# Substitutions in a minibinder against a GntR family transcriptional regulator

The target is a GntR family transcriptional regulator from Streptosporangiales.

Target sequence: MLDRDGPVPVYKQIAELIHEQIRRGELVDGDVIPSEAEMEAEYGVARLTARRAARELRELGLVHTVQGEGTFVGDGTTYRPRRKQLLRELIAQEIAERIHRRELKSNRPIPSEKSLMQQYGVAKMTVRQAVGLLRDQGYVFTVPHRGSYVRAPESWPKDARPQLDDREDGAIEHEGLEV

Starting minibinder: QNMSLAELQRRIAEFKGLLAELKEKGGSAADVEQVEDFISALEAMRPSPEAEDLANVTQARLEELLQ

Folding the sequences together gives this model.
């Protein structure tokens, strides 16, 4: 995984891991990469190291940053129609809809991280981000070592978050980085 | 609205008693560990809607296991 004792700086190793995901097609143009904070959590590195990794990817032309939305695969030179939602948001919305339909019952677990990775074909960090959104919205709580559980209906938003085109909120960035 | 600290502590004590009953009835090591993890998480919480949710999960699970 990461070789903290080797001659290659850790930030370059992180950048290479993400680069390989792009090369393999696991990340494609318009996909979001982990934020600096998410890199810190996932790789156990200092903030500066995560920042350097992101900078390395930008300098190689592999990603571009959209202020307030994240860092996305691609160099940002091609205009694309605005994406309606990030992948983690789509996953969180689908799970929230299953909660509202009572397909996922209160006081019961949601599918495991491994199951969600397999179901959606996504990396663990994407699943953790989606579960984080559900937690922030009031749909689930997390028990260490046991997973995430559906909260009582009183804590849920009135409806699942709407799928809206995000063009109006600055998805047409002055940077031309819309996804 | 939210349960008091005293109520939270009372529920934790109740769950520990039910856990002891589960152990006496030969509950599986995996089930005991699960309930122990729930109780440990509750012990680290202040009264809150989240603590109430976890207490309800813990109660439901113990009821199922001691059925």
């Amino acid at each position: 995984m990461l070789d903290r004792d080797g001659p290659v700086p850790v930030y370059k190793q992180i950048a290479e891991l993400i680069h390989e995901q792009i090369r393999r097609g696991e990340l494609v143009d318009g996909d979001v990469i982990p934020s600096e904070a998410e890199m810190e959590a996932e790789y156990g590195v200092a903030r500066l190291t995560a920042r350097r990794a992101a900078r390395e990817l930008r300098e190689l032309g592999l990603v571009h940053t959209v202020q307030g939305e994240g860092t996305f695969v691609g160099d940002g030179t091609t205009y694309r129609p605005r994406r309606k939602q990030l992948l983690r948001e789509l996953i969180a919305q689908e799970i929230a809809e299953r909660i509202h339909r009572r397909e996922l019952k209160s006081n019961r677990p949601i599918p495991s991280e491994k199951s969600l990775m397999q179901q959606y074909g996504v990396a663990k960090m994407t699943v953790r981000q989606a579960v984080g959104l559900l937690r922030d919205q009031g749909y689930v709580f997390t028990v260490p070592h046991r997973g995430s559980y559906v909260r009582a209906p009183e804590s849920w938003p009135k409806d699942a978050r709407p799928q809206l085109d995000d063009r109006e909120d600055g998805a047409i960035e002055h940077e031309g980085l819309e996804v | 609205q939210n349960m008091s600290l005293a109520e939270l502590q009372r529920r934790i004590a109740e769950f520990k008693g039910l856990l002891a009953e589960l152990k006496e009835k030969g509950g599986s090591a995996a089930d005991v560990e699960q309930v122990e993890d729930f109780i440990s998480a509750l012990e680290a919480m202040r009264p809150s809607p989240e603590a109430e949710d976890l207490a309800n999960v813990t109660q439901a699970r113990l009821e199922e296991l001691l059925q």

All structures and binding outcomes described here are computed predictions, not measurements.

## Trial 1: D53Y

Binder Asp53, in helix 3, lies against target Phe141 and Arg151 and forms a salt bridge with the arginine. The D53Y variant is predicted to bind worse than the starting design, which remains the baseline. It has no reliable placement on the target. Tyrosine removes the negative charge and adds bulk, and either could be responsible.

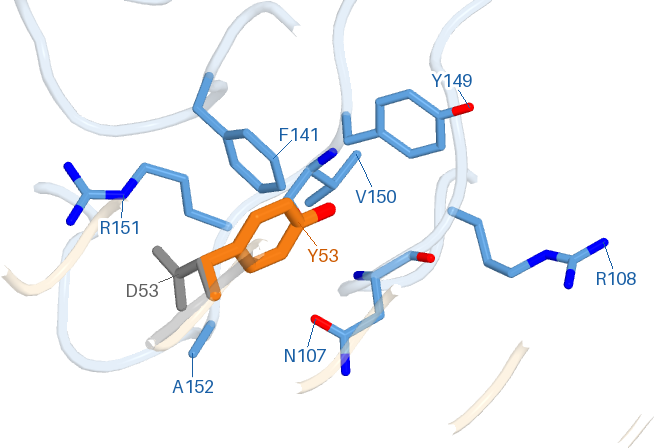
D53Y overlaid on the earlier pose, with the old side chain gray, the new one orange, and target residues, including Phe141 and Arg151, blue. Dashes in these pictures mark polar contacts in a single prediction; some don't hold up in repeat predictions, and the text doesn't count them.

## Trial 2: P49V

Binder Pro49, at the start of helix 3, only grazes target Arg151. Carrying P49V, the binder is impaired in predicted binding, and the baseline stands. The variant's bound position is uncertain. So faint a contact explains little, but proline suits the first turn of a helix and may help set its geometry.

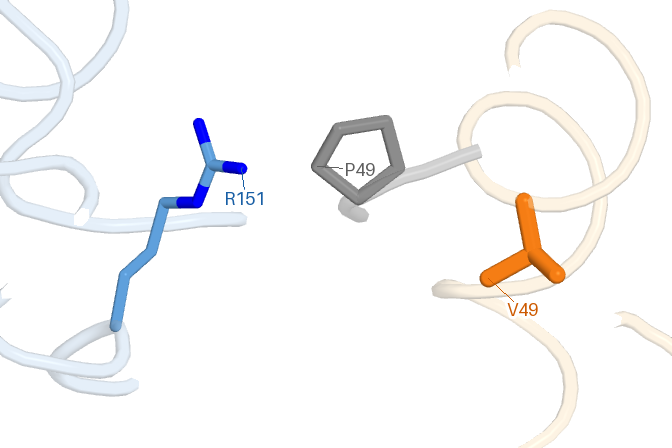
P49V overlaid on the earlier pose, with target Arg151.

## Trial 3: A41R

Binder Ala41, in helix 2, makes marginal contact with target Val143 and Pro144. In predicted binding, A41R far outperforms the baseline and is carried forward.

Arg41 rests on target Val143 and hydrogen bonds to the backbone of Pro144, although it brings a positive charge close to target Arg146. Elsewhere, binder Phe38 loses its packing with target Val143 and Tyr149, and binder Leu54 with target Phe141. The longer side chain probably spans a gap that alanine cannot, and its contacts appear to outweigh both the repulsion and the lost packing.

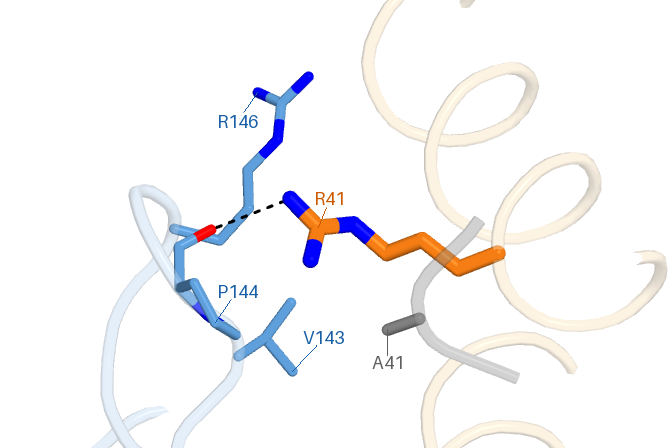
A41R with target Val143, Pro144 and Arg146.

## Trial 4: E52K

Binder Glu52, in helix 3, has no persistent contact with the target. The charge reversal E52K seems to help modelled binding and joins the baseline. Lys52 makes no lasting contact either, so the interface does not explain the gain. One possibility is that lysine eases repulsion within an acidic stretch of the binder.

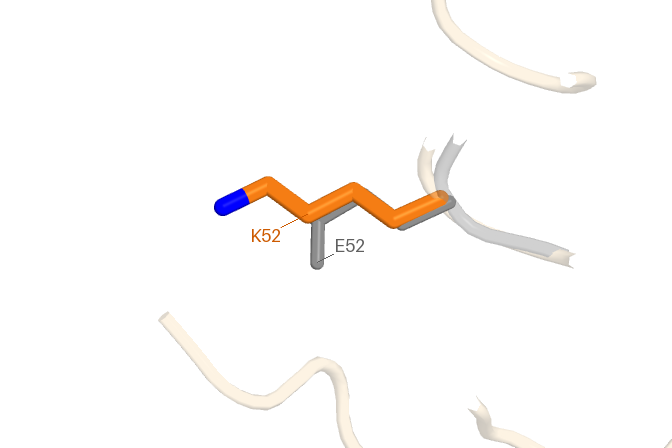
E52K, with no target residue close enough to be drawn.

## Trial 5: E64D

Binder Glu64, in helix 3, forms a salt bridge with target Arg108 in the starting design but only brushes it in the present baseline. E64D is predicted to enhance affinity and is retained. Asp64 makes the salt bridge with that arginine. Because the charge is unchanged, the benefit likely comes from the shorter side chain positioning its carboxylate more favorably.

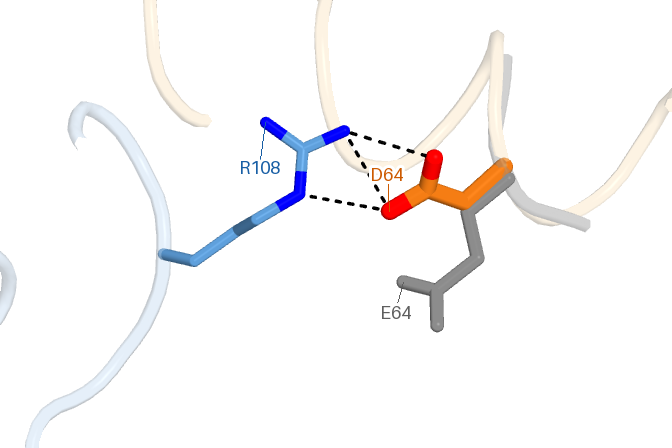
E64D with target Arg108.

## Trial 6: R41A

R41A returns alanine to the position where binder Arg41 contacts target Val143 and the Pro144 backbone, near Arg146. The change hurts predicted binding, so arginine stays.

Ala41 has no stable target contact. Binder Phe38 regains its packing with target Val143 and Tyr149, and binder Leu54 with target Phe141. However, target Arg146 loses a salt bridge from binder Glu33 and packing from binder Asp37. The recovered hydrophobic contacts apparently do not make up for the arrangement that arginine supports.

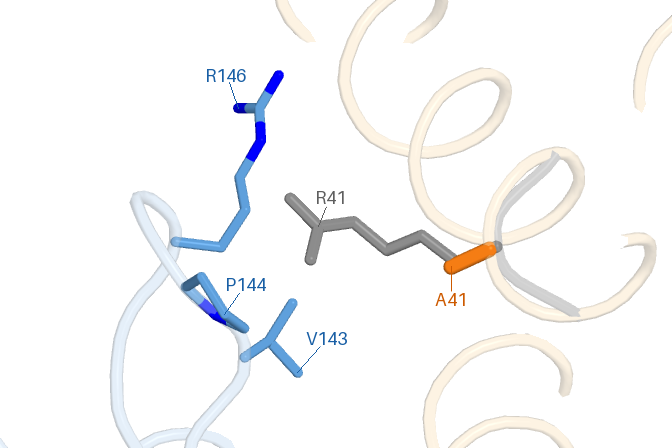
R41A with target Val143, Pro144 and Arg146.

## Trial 7: N56S

Binder Asn56, in helix 3, lightly touches target Asn107. The N56S variant is predicted to bind far worse than the baseline and is discarded. Ser56 keeps a similarly faint contact, which leaves the large loss unexplained. A residue that looks peripheral can still be sensitive to substitution.

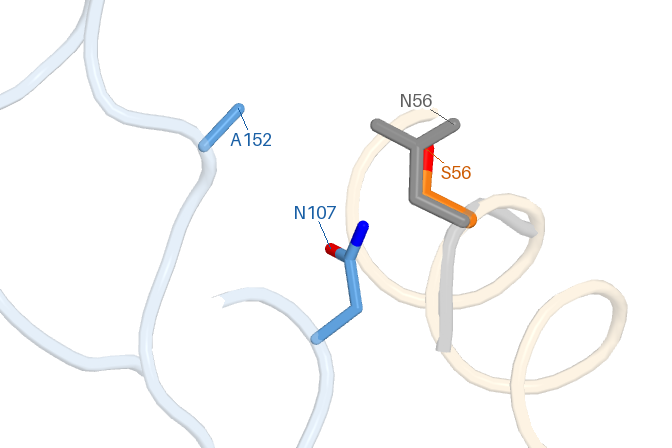
N56S with target Asn107 and Ala152.

## Trial 8: D53Q

D53Q places a neutral amide where binder Asp53 lies against target Phe141 and pairs with Arg151. With this substitution, modelled binding is severely impaired, and the baseline keeps aspartate. Gln53 still meets target Phe141 but loses both the packing and the salt bridge with Arg151. This suggests that engaging the arginine is a central part of the aspartate's contribution.

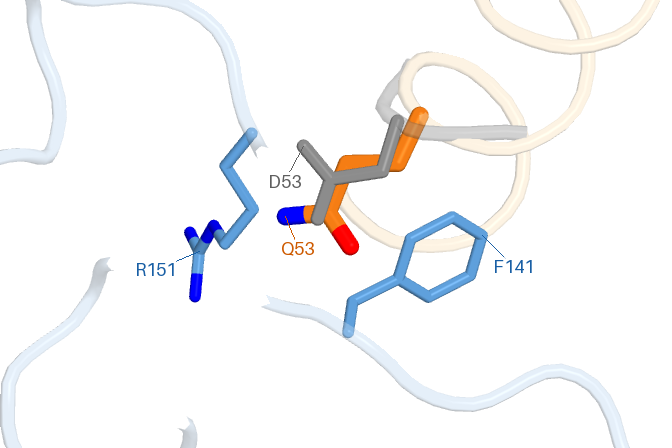
D53Q with target Phe141 and Arg151.

## Trial 9: Q34E

Binder Gln34, in helix 2, sits against target Arg146. Predicted binding of Q34E roughly parallels the baseline, and the substitution is not adopted. Glu34 keeps the packing without forming a salt bridge. Binder Glu33 and Asp37 already offer acidic partners to this arginine, so another may add little.

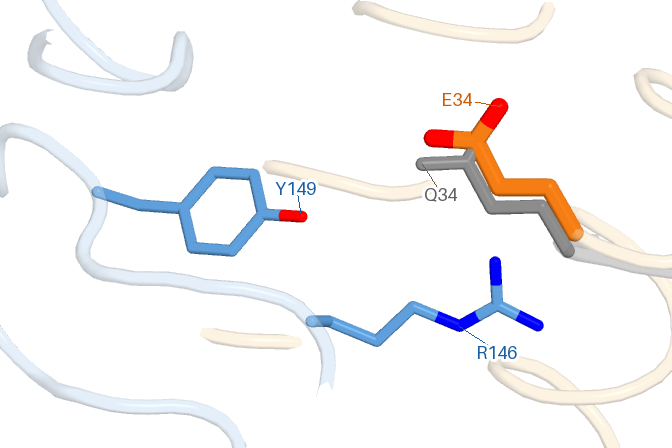
Q34E with target Arg146 and Tyr149.

## Trial 10: V57F

Binder Val57, in helix 3, nestles against target Asn107, Phe141 and Tyr149. V57F appears to hurt computed binding greatly and is rejected. No dependable bound arrangement emerges. Although a phenyl ring might seem a good partner for two aromatic residues, the space that accommodates valine is probably too small for it.

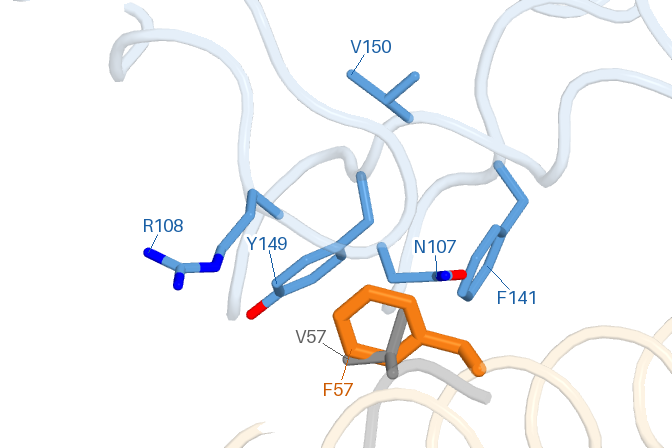
V57F with target residues including Asn107, Phe141 and Tyr149.

## Trial 11: D53L

D53L exchanges binder Asp53, the partner of target Phe141 and Arg151, for a nonpolar residue of similar shape. It is predicted to reduce affinity sharply, leaving the baseline as it is. The variant cannot be placed with confidence. Leucine could in principle pack against the aromatic ring, but it cannot pair with arginine, which again implicates the missing charge.

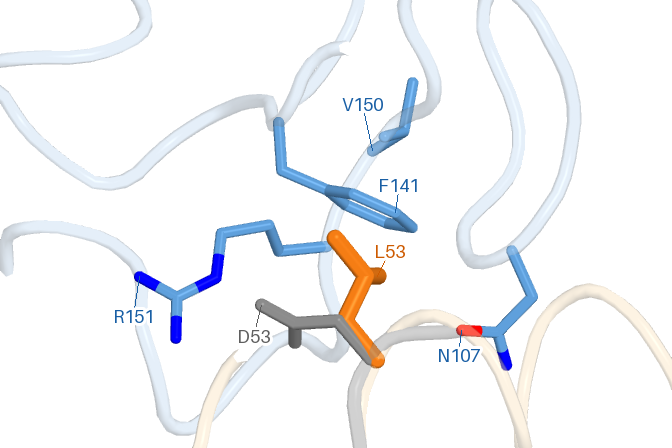
D53L overlaid on the earlier pose, with target Asn107, Phe141, Val150 and Arg151.

## Trial 12: V57Y

V57Y introduces a hydroxyl-bearing ring where binder Val57 meets target Asn107, Phe141 and Tyr149. The change badly hurts predicted binding, and valine is kept. The modelled complex is too uncertain to assign contacts. As with phenylalanine, excess bulk is a plausible cause, and the capacity to hydrogen bond offers no evident rescue.

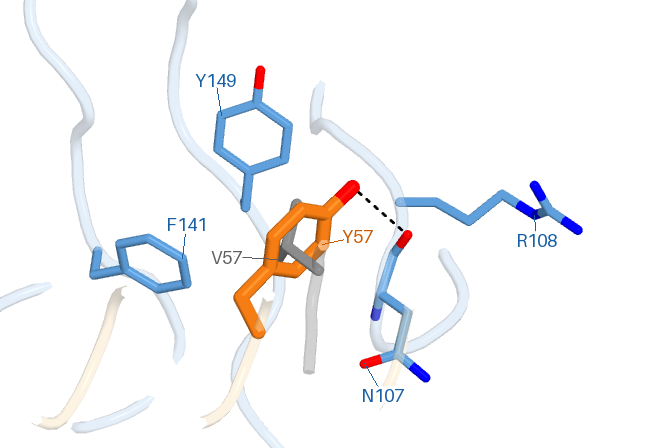
V57Y with target Asn107, Arg108, Phe141 and Tyr149.

## Trial 13: A60N

Binder Ala60, in helix 3, is just within reach of target Asn107 and Arg108. The A60N variant is expected to bind worse than the baseline and is set aside. Asn60 packs against both target residues and hydrogen bonds to the Asn107 backbone, so the added contacts do not account for the result. They may fail to repay the cost of removing water from the amide and replacing a helix-favoring alanine.

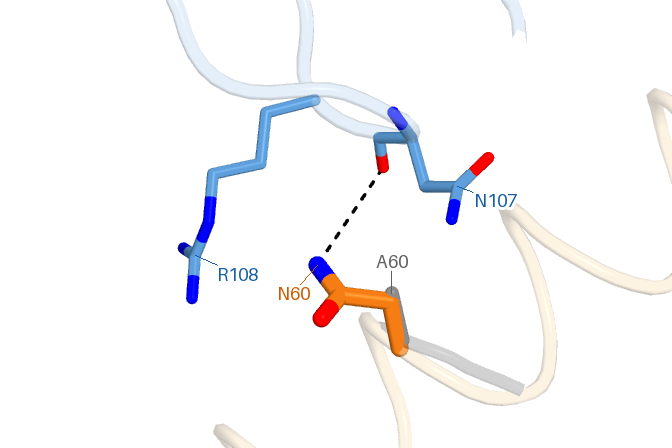
A60N with target Asn107 and Arg108.

## Trial 14: V57E

V57E puts a carboxylate in place of binder Val57, which lies against target Asn107, Phe141 and Tyr149. Relative to the baseline, predicted binding is strongly impaired, and the substitution is dropped. The variant has no well-defined position on the target. Burying a charge against this largely aromatic patch is likely to be costly.

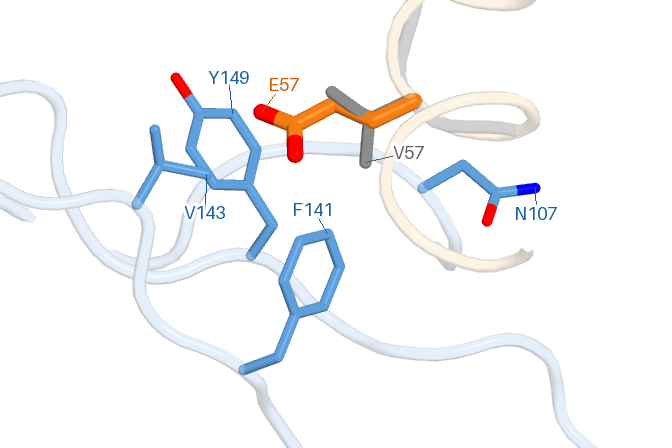
V57E overlaid on the earlier pose, with target Asn107, Phe141, Val143 and Tyr149.

## Trial 15: A29E

Binder Ala29, early in helix 2, makes no sustained contact with the target. Computed binding of A29E approximately matches the baseline, which keeps alanine. Glu29 likewise finds no regular partner, consistent with an exposed position that tolerates added charge.

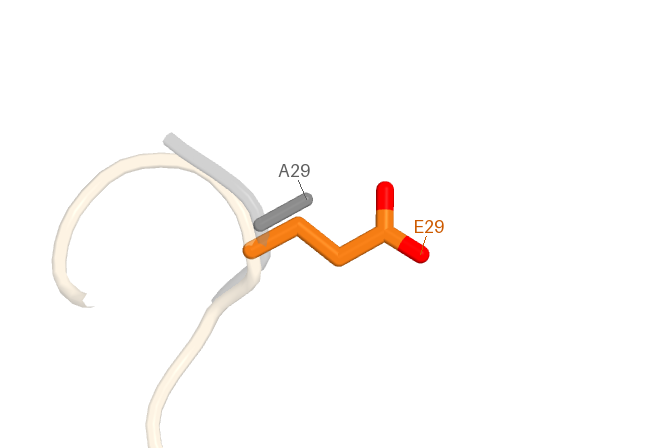
A29E, with no target residue near enough to show.

## Trial 16: A60D

A60D adds a negative charge where binder Ala60 skims target Asn107 and Arg108. It seems to hurt modelled binding severely and is not kept. Asp60 packs against and hydrogen bonds to target Asn107 but forms no salt bridge with Arg108. An unpaired carboxylate is harder to desolvate than an amide, which may explain why the loss exceeds that with asparagine.

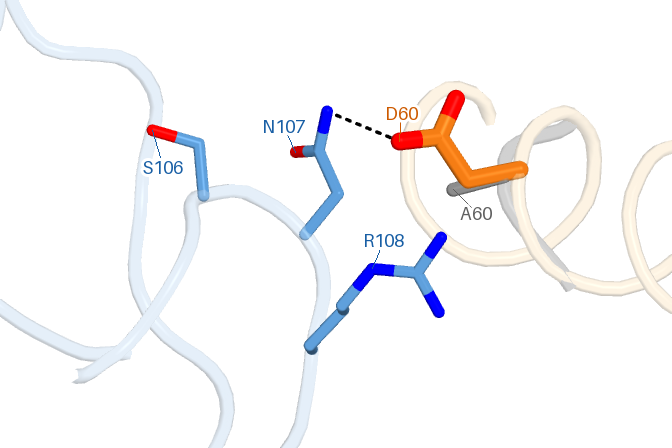
A60D with target Ser106, Asn107 and Arg108.

## Trial 17: R41G

R41G removes the side chain through which binder Arg41 reaches target Val143 and the Pro144 backbone. The predicted effect is a large reduction in affinity, so the baseline holds. Gly41 has no consistent target contact, and target Arg146 again loses its salt bridge with binder Glu33 and its packing with binder Asp37. Unlike alanine, glycine brings no recovery of hydrophobic packing elsewhere, and it may also loosen helix 2.

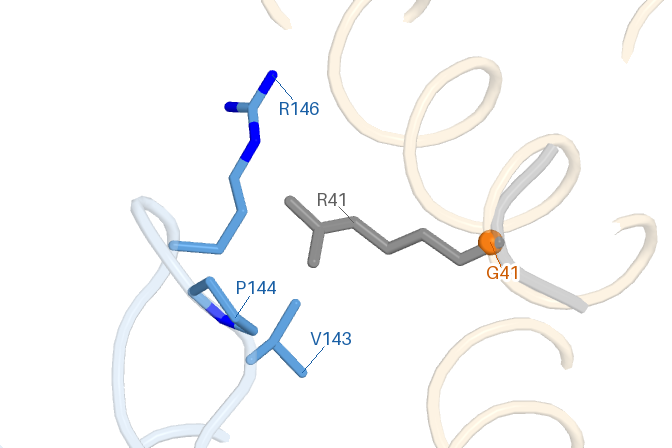
R41G with target Val143, Pro144 and Arg146.

## Trial 18: D53G

D53G strips the side chain from binder Asp53, which contacts target Phe141 and Arg151. The change greatly hurts predicted binding and is not carried forward. No trustworthy binding mode is obtained. Glycine can supply neither side-chain packing nor a salt bridge, and its flexibility may also weaken helix 3.

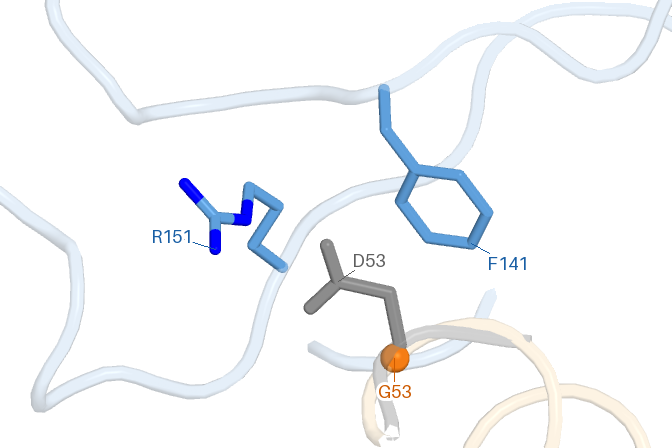
D53G overlaid on the earlier pose, with target Phe141 and Arg151.

## A41R/E52K/E64D

The best design of the series carries A41R/E52K/E64D. It is predicted to bind far better than the starting design, and its interface is modelled with confidence.

Final sequence: QNMSLAELQRRIAEFKGLLAELKEKGGSAADVEQVEDFISRLEAMRPSPEAKDLANVTQARLEDLLQ

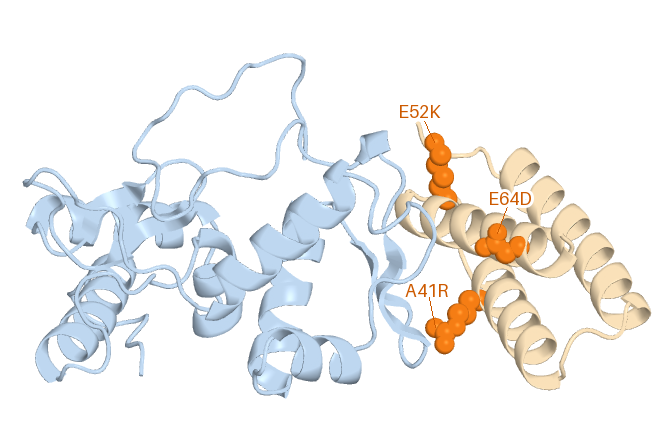
The whole final complex, with the target pale blue, the binder pale orange and the A41R/E52K/E64D side chains as orange spheres.

The predictions favor a binder that places acidic side chains against the target's arginines and a compact nonpolar one against its aromatic strand residues. On binder helix 3, Asp53 pairs with target Arg151 while lying against Phe141, Val57 fits against target Asn107, Phe141 and Tyr149, and Asp64 is preferred to glutamate opposite target Arg108. On binder helix 2, Glu33 and Asp37 form salt bridges with target Arg146, against which binder Gln34 and Phe38 also pack. Binder position 41 favors the reach and hydrogen bonding of arginine, which engages target Val143 and the Pro144 backbone. Lysine is preferred to glutamate at binder position 52 despite having no lasting target contact.

The predictions disfavor uncharged residues at binder position 53, aromatic or acidic ones at 57, very small ones at 41, and asparagine or aspartate at 60, even though both add a hydrogen bond. They also favor keeping binder Pro49 and Asn56, whose contacts are slight, while extra negative charge at binder position 29 or 34 brings no expected benefit.